Engineer: The target is arsenate reductase from Pseudomonadota: MHQRKEEVLFIRIYHNPRCSKSRATLALIEEAGLQAQVIEYLKTPLDSAALAVDLAATGLPLRDLLRTGEPEYQALHLDNPALSDEALLAAIVAQPILLNRPIVVTQKGARLCRPPELVAEILP

The starting minibinder is: SNELAKALIPLIIAAIQPLIKAIKQYRKIKKSGEESKEAKEELKEILEMIKTYIKIIKNLIKELINALQ

Predicted starting complex, target first:
């Protein structure tokens, strides 16, 4: 009999309710009969250590997870390619609007769900 | 370089704000005198966040020093 340790379910979504893709992704999770821990990252302090792990799990370069069209991107000079990943993470923690969304994390991995249907790849 | 140092200074300043906010919340709970299990757990979580913010700021300062050399 196999142990079921890999089936401890968690689903975390970095969610912006004003973003249509974020709403659609959360709806897909709920339509699958699943419940997500919703992180409204614009309203609650970010756990930067957990964020770093979750963003790394996407497999995307950190720069691909930045919203370059936000005024804060320019104000913090984030286009400077010499900035380290640690500096970019610090910028996201200081100015959470910079984080692209939605990002979903499960025990199967993490995805930037643009389009929202990518979430299906990591649902239990 | 000068351009890297220019980018790091406002970033360091911006990163201090979440640290201050976490410290204020920690002190608020301590000042309340609440000793419930939930309050003790919240204090531990906030302390871990404070430690993480300090580490981020320390690393940014290290990058700034390196950029000035």

Analyst: All structures here are computer models, and the effects on binding are predicted from them rather than measured.

Engineer: Does the binder replacement L60W disrupt association with the target?

Analyst: Yes, association is predicted to be severely disrupted, so the starting design remains our reference. L60, on the binder's second helix, rests against the target's A87 and A90. With tryptophan there, no reliable bound arrangement emerges. Alanines let a neighbouring helix come close, so I infer that a space suited to leucine cannot take the larger ring.

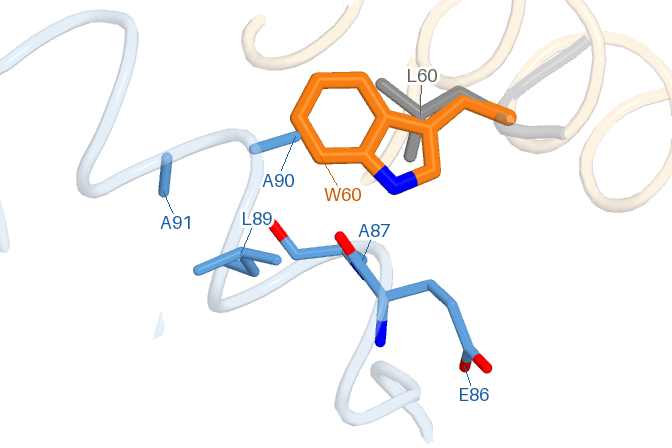
L60W is overlaid on the earlier pose near target E86, A87, L89, A90 and A91, with the old side chain gray, the new one orange and target residues blue. Here and below, any dashes link polar atoms that lie close in one sampled model; the text follows the consensus of the predictions, so the two can differ.

Engineer: How would Y53W change the interaction with the target?

Analyst: It would be expected to weaken it greatly, and the reference stays. Y53, also on helix 2, hydrogen-bonds to the backbone of target L46 and leans on target V93. The variant has no dependable placement. Tryptophan is still aromatic, but it is wider and lacks the hydroxyl, so it probably fits this spot poorly.

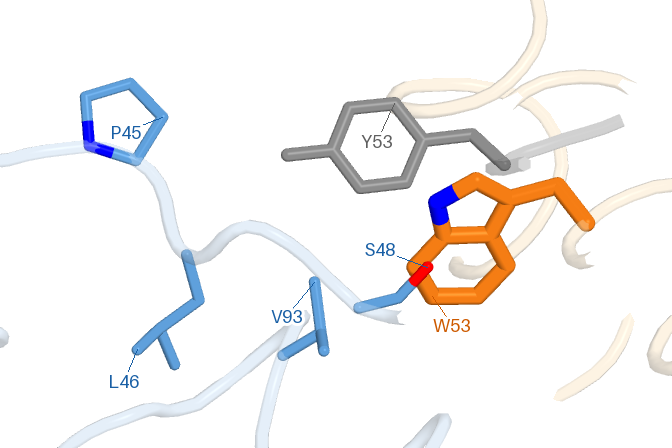
Y53W is shown with target P45, L46, S48 and V93.

Engineer: What verdict would you give L8A for binding the target?

Analyst: Unfavourable; predicted binding goes far down, so we keep leucine. L8 reaches from helix 1 to the target's L83, and with alanine the binder's position becomes uncertain. A methyl group is probably too short to preserve that hydrophobic contact.

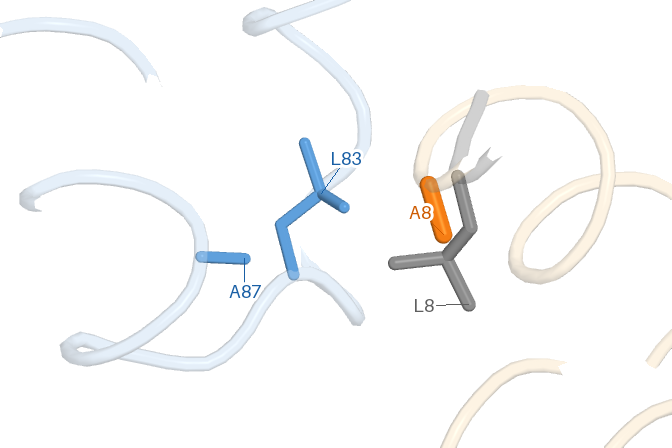
L8A is overlaid on the earlier pose beside target L83 and A87.

Engineer: Is binding gained or reduced with Y53E?

Analyst: Reduced, in the prediction, and Y53 stays. The tyrosine's contacts with target L46 and V93 give way to a complex that cannot be modelled with confidence. Glutamate has no ring to lay against valine and, when charged, cannot donate a hydrogen bond, either of which may contribute.

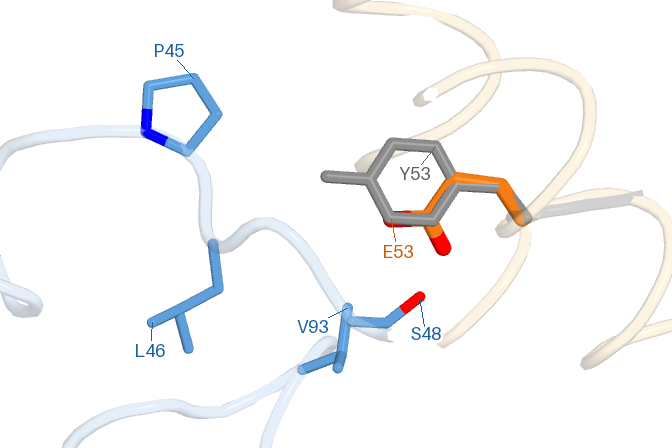
Y53E is overlaid on the earlier pose near target P45, L46, S48 and V93.

Engineer: Does T52Q disrupt the binder's association with the target?

Analyst: No, predicted association is strongly promoted, and T52Q enters the reference. The threonine on helix 2 only grazes target S48 and A49. Glutamine hydrogen-bonds to target D47 and S48, and to the backbone of S48 and A49. Its longer side chain ends in an amide that both donates and accepts hydrogen bonds, which seems to suit a polar patch that threonine can hardly reach.

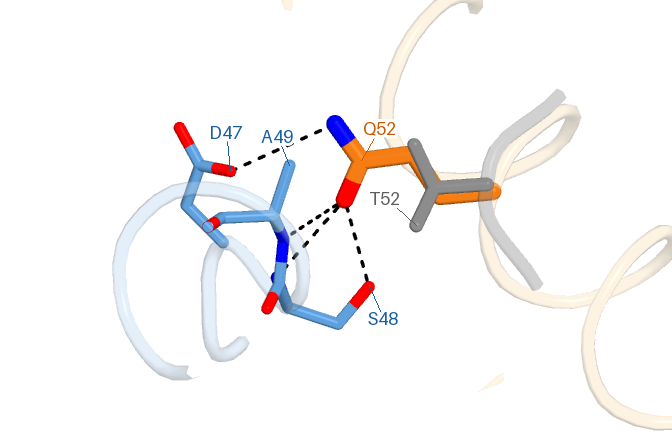
T52Q is shown with target D47, S48 and A49.

Engineer: How would L11I change the interaction?

Analyst: It would strengthen it, according to the models, so I11 is carried forward. On helix 1, leucine touches target A87 and A91, whereas isoleucine lies against target L78 and L83. Binder L60 also loses contact with target A90. The side chain keeps its size but branches nearer the backbone, which may help it nestle against those larger hydrophobic residues.

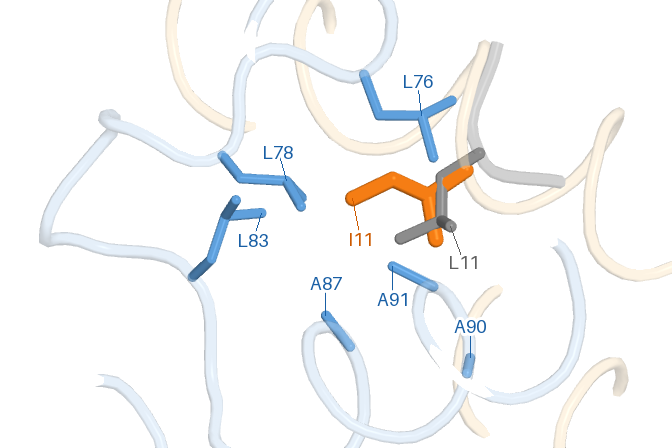
L11I is shown among target L76, L78, L83, A87, A90 and A91.

Engineer: What is your verdict on I56L?

Analyst: Favourable; computed binding goes up, and L56 joins the reference. Isoleucine on helix 2 meets target A90, and leucine keeps that contact while adding target E86. Binder L60 now touches E86 too, and binder Y53 meets target S48, although Q52 gives up its hydrogen bonds to target D47 and S48. Broader packing along the helix plausibly outweighs that loss.

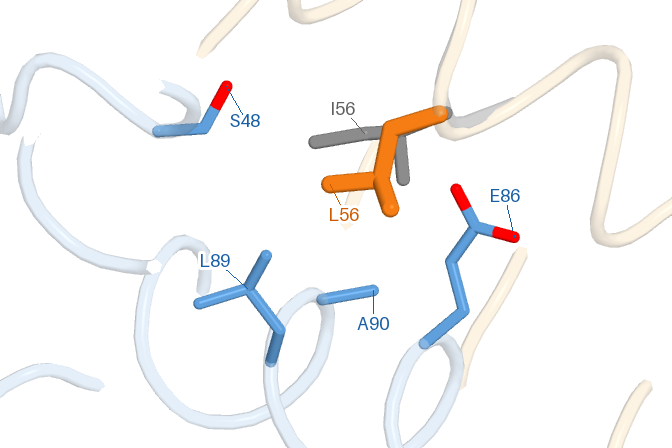
I56L is shown with target S48, E86, L89 and A90.

Engineer: Is binding gained or reduced with L4I+Y53K+E63D?

Analyst: Greatly reduced, by prediction, so none of these is kept. On helix 1, L4 touches target A82 and L83, but I4 reaches only A82. K53 preserves the hydrogen bond to the target's L46 backbone while losing tyrosine's packing against S48 and V93. On helix 2, the shorter D63 loses the hydrogen bond to target S84 and remains near the like charge of target E86. Binder E3's backbone bond to target N80 also goes. Every replacement sheds something, so the blame cannot be assigned to one.

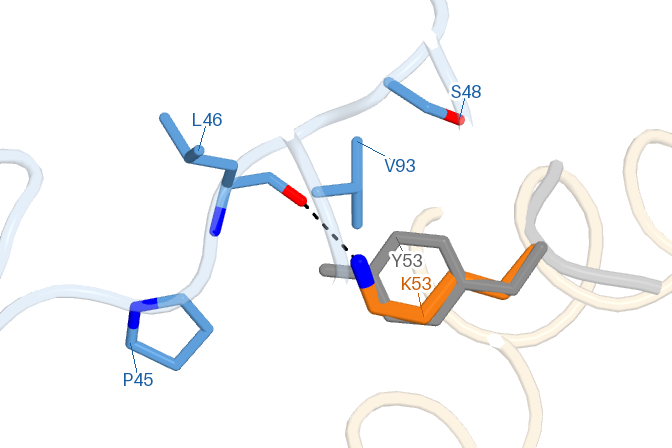
Y53K is shown with target P45, L46, S48 and V93.

Engineer: Does P18R disrupt association?

Analyst: Yes, modelled association is badly disrupted, and the reference is unchanged. P18 on helix 1 sits against target V93 and A94. Arginine touches A94 and hydrogen-bonds to its backbone, but leaves V93. Binder L60 loses target E86, while Q52 regains its bonds to target D47 and S48. In this setting the lost packing may cost more than the hydrogen bonds return.

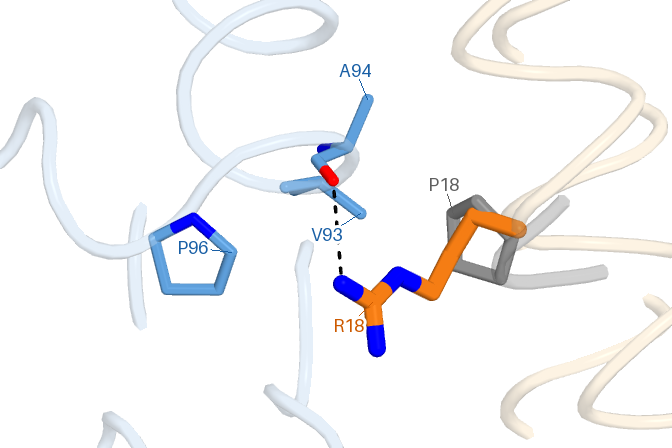
P18R is shown with target V93, A94 and P96.

Engineer: How would K21A change the interaction with the target?

Analyst: It likely wouldn't change it; predicted binding is about level, and K21 stays. Neither lysine nor alanine at this helix 1 position makes lasting contact with the target, so there appears to be little to lose.

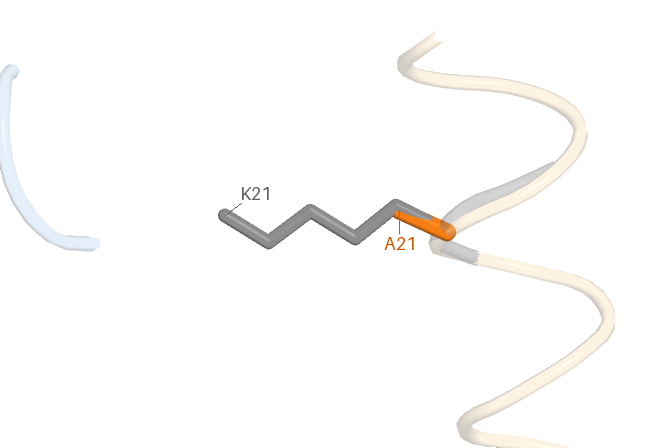
K21A is shown with no target residue near enough to draw.

Engineer: What verdict would you give E3Q?

Analyst: Neutral; predicted binding is flat, and we keep E3. Near the start of helix 1, both residues hydrogen-bond to target N80 through their own backbone, which presumably makes the side chain's charge dispensable.

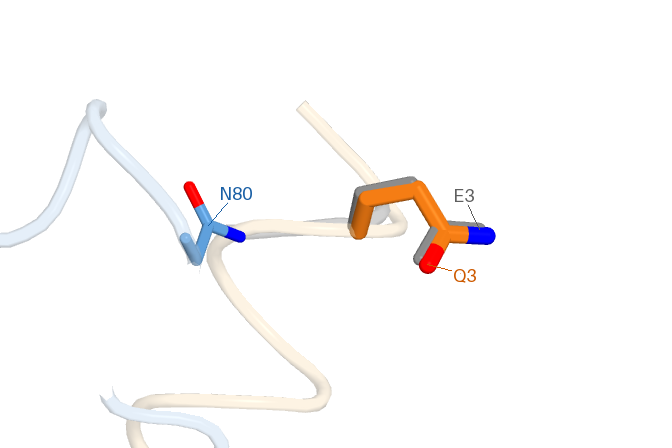
E3Q is shown beside target N80.

Engineer: Is binding gained or reduced with E3H?

Analyst: Neither; it is essentially unchanged in the models, so E3 stays again. The backbone bond to target N80 survives even with a ring in place of glutamate, supporting the idea that this side chain matters little.

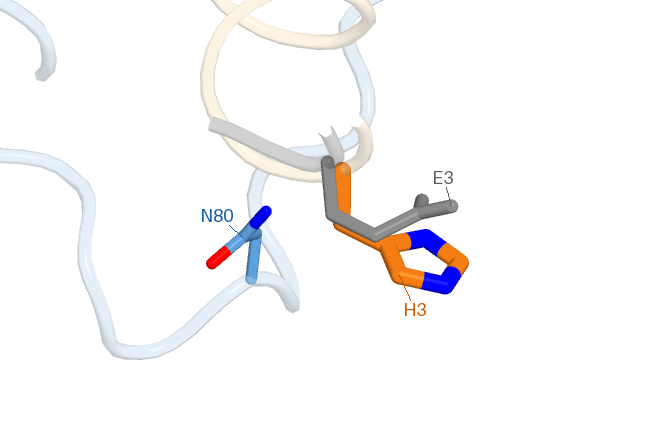
E3H is shown beside target N80.

Engineer: Does K6Q disrupt the binder's association?

Analyst: No, association is predicted to be about the same, and the reference keeps K6. Lysine and glutamine alike only brush target H77 from helix 1, so the positive charge seems to contribute little.

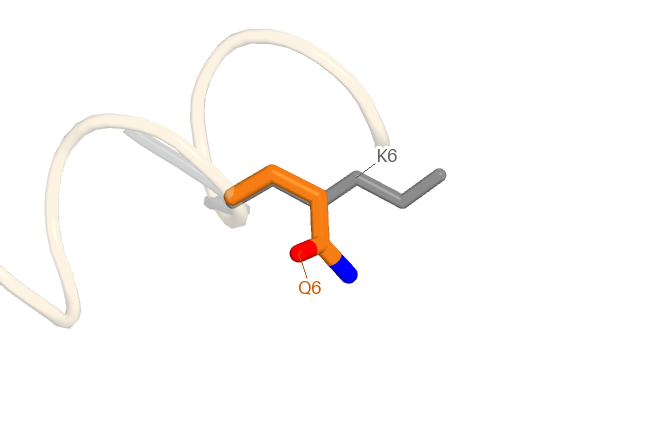
K6Q is shown with no target residue close enough to include.

Engineer: How would Q52I change the interaction?

Analyst: It would be expected to weaken it, so Q52 remains. In the current reference, glutamine rests against target A49, while isoleucine only skims target D47, S48 and A49. Binder M49 gains contact with target L46 and binder L60 with target A90, but binder E3, A7 and Y53 lose their contacts with target N80, L83 and S48, respectively. Like threonine, isoleucine branches near the backbone and probably lacks the reach for this patch.

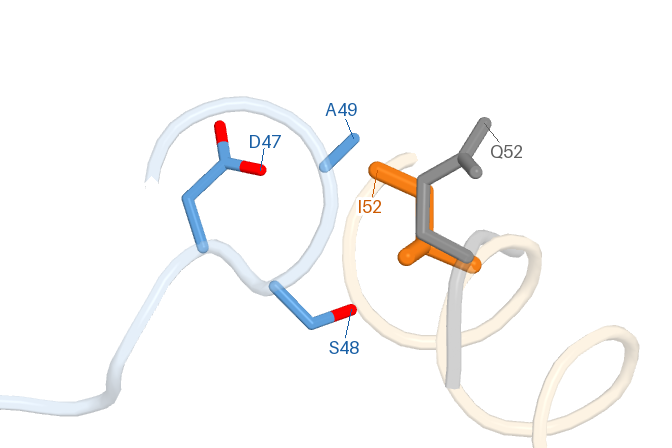
Q52I is shown with target D47, S48 and A49.

Engineer: What verdict would you give A15V+P18R+E48K?

Analyst: Favourable; predicted binding goes up, and all three enter the reference. On helix 1, A15 scarcely reaches target A90 and A94, whereas valine settles against A90. R18 gives up proline's contact with target V93, but touches A94 and P96 and bonds to the A94 backbone. On helix 2, E48 has no lasting partner, while K48 forms a salt bridge with target D47. Binder Q52 shifts from target A49 to bond with D47 and the S48 backbone, and binder Y53 loses its bond to target L46 and its contact with S48.

P18R alone is predicted to do much harm, so its setting evidently matters. The added valine packing, the charge reversal or both may compensate, but this step does not separate them.

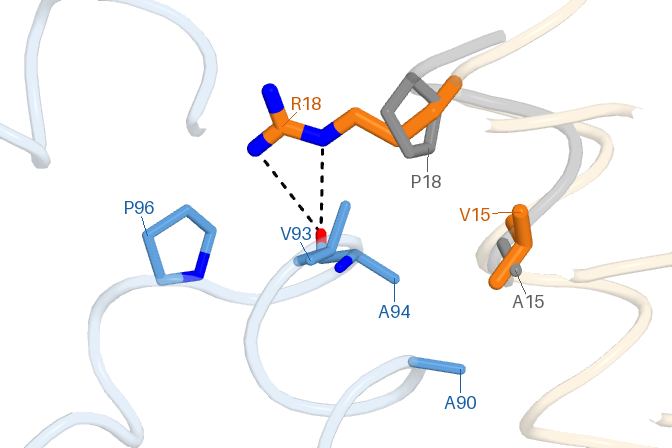
P18R and A15V are shown with target A90, V93, A94 and P96.

Engineer: Is binding gained or reduced with L8H+L56M+E63D?

Analyst: Reduced, as modelled, and the reference stands. The more polar H8 hardly meets target L83, where leucine sits snugly. M56 keeps target A90 and V93 but loses E86. D63 drops the hydrogen bond to target S84 and lies near the negative E86. Binder Q52 gains a bond to the target's L46 backbone and loses the one to D47, while binder E3 and V15 lose their links to target N80 and A90. The losses at positions 8 and 63 echo earlier steps, though no single cause is isolated.

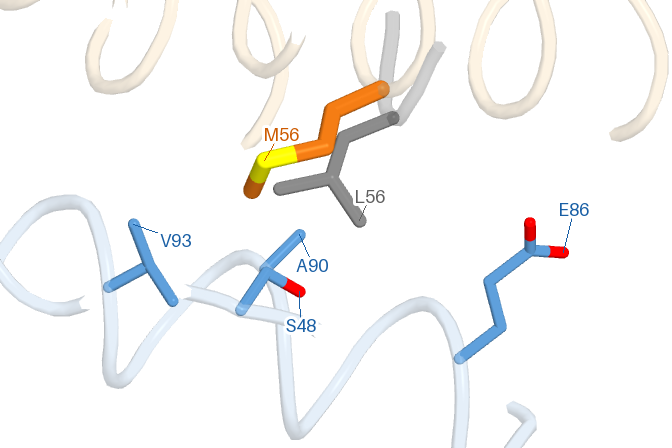
L56M is shown with target S48, E86, A90 and V93.

Engineer: Does A7S disrupt association with the target?

Analyst: No, computed association is essentially unaffected, and A7 stays. Alanine on helix 1 touches target H77, N80 and L83. Serine keeps the last two and adds a hydrogen bond to N80, but loses H77, which may amount to an even trade.

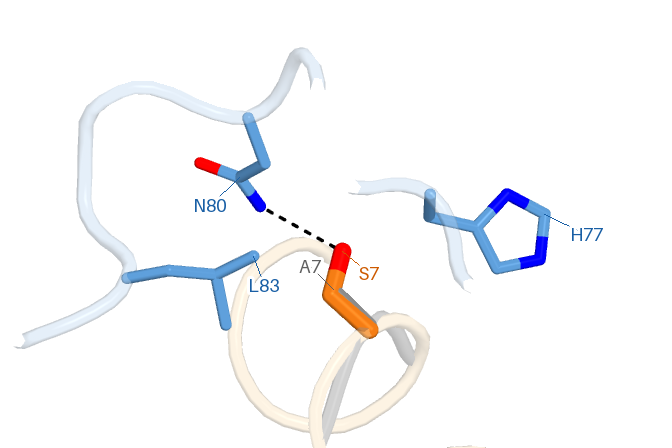
A7S is shown with target H77, N80 and L83.

Engineer: How would R18D change the interaction?

Analyst: It would weaken it sharply, the prediction says, so R18 is retained. Arginine lies along target A94 and P96 and bonds to the A94 backbone, whereas the aspartate variant finds no convincing bound position. Aspartate is short, negative and unable to donate that bond, and it probably offers less packing surface than either arginine or proline.

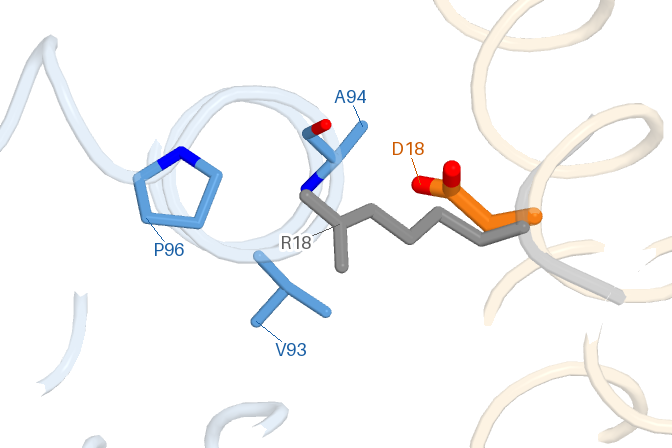
R18D is overlaid on the earlier pose near target V93, A94 and P96.

Engineer: What is your verdict on E63Y?

Analyst: Unfavourable; predicted binding falls steeply, and E63 stays. Tyrosine touches target S84 but does not reproduce glutamate's hydrogen bond to it. Binder Q52 also loses packing against target S48, and binder L60 against target A90. The missing bond may matter, and the bulky ring may also unsettle helix 2.

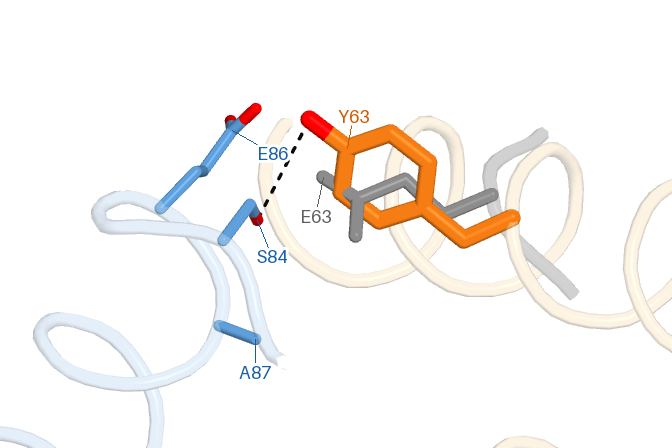
E63Y is shown with target S84, E86 and A87.

Engineer: Which design comes out best overall?

Analyst: The one carrying L11I+A15V+P18R+E48K+T52Q+I56L. It is predicted to bind far better than the start, and its interface is modelled with confidence. Its sequence is: SNELAKALIPIIIAVIQRLIKAIKQYRKIKKSGEESKEAKEELKEILKMIKQYIKLIKNLIKELINALQ

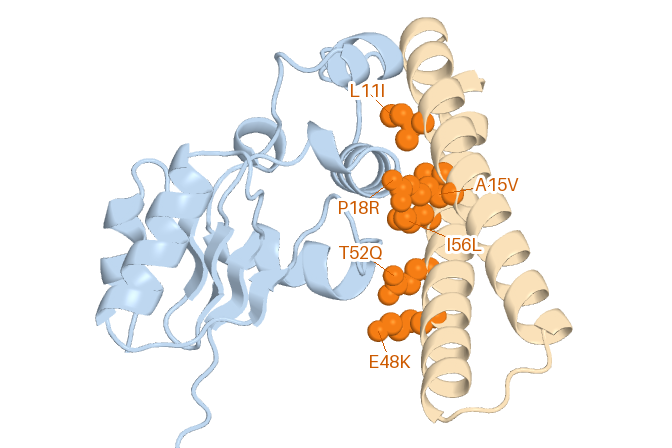
The whole final complex is shown with the target pale blue, the binder pale orange and the side chains that differ from the start as orange spheres.

Engineer: What does this target want from a binder?

Analyst: The predictions favour a closely fitted hydrophobic centre. On binder helix 1, L4, L8 and I11 gather around target L83, with I11 also reaching L76 and L78. Binder V15, L56 and L60 cover the target helix around A90, and Y53 meets target V93. Medium aliphatic side chains suit most of this surface, with isoleucine preferred at 11 and leucine at 56, while tyrosine fares best at 53.

Around that centre, they favour polar side chains with enough reach: glutamine at 52 for target D47 and S48, and glutamate at 63 for target S84. Lysine at 48 pairs with target D47 and arginine at 18 with the target's A94 backbone, but these are supported only as a set with V15. Binder positions 3, 6, 7 and 21 tolerate the replacements tried without improving.

The predictions argue against tryptophan at 53 or 60, alanine at 8, short branched residues at 52, acidic residues at 18 or 53, tyrosine at 63, and arginine at 18 on its own.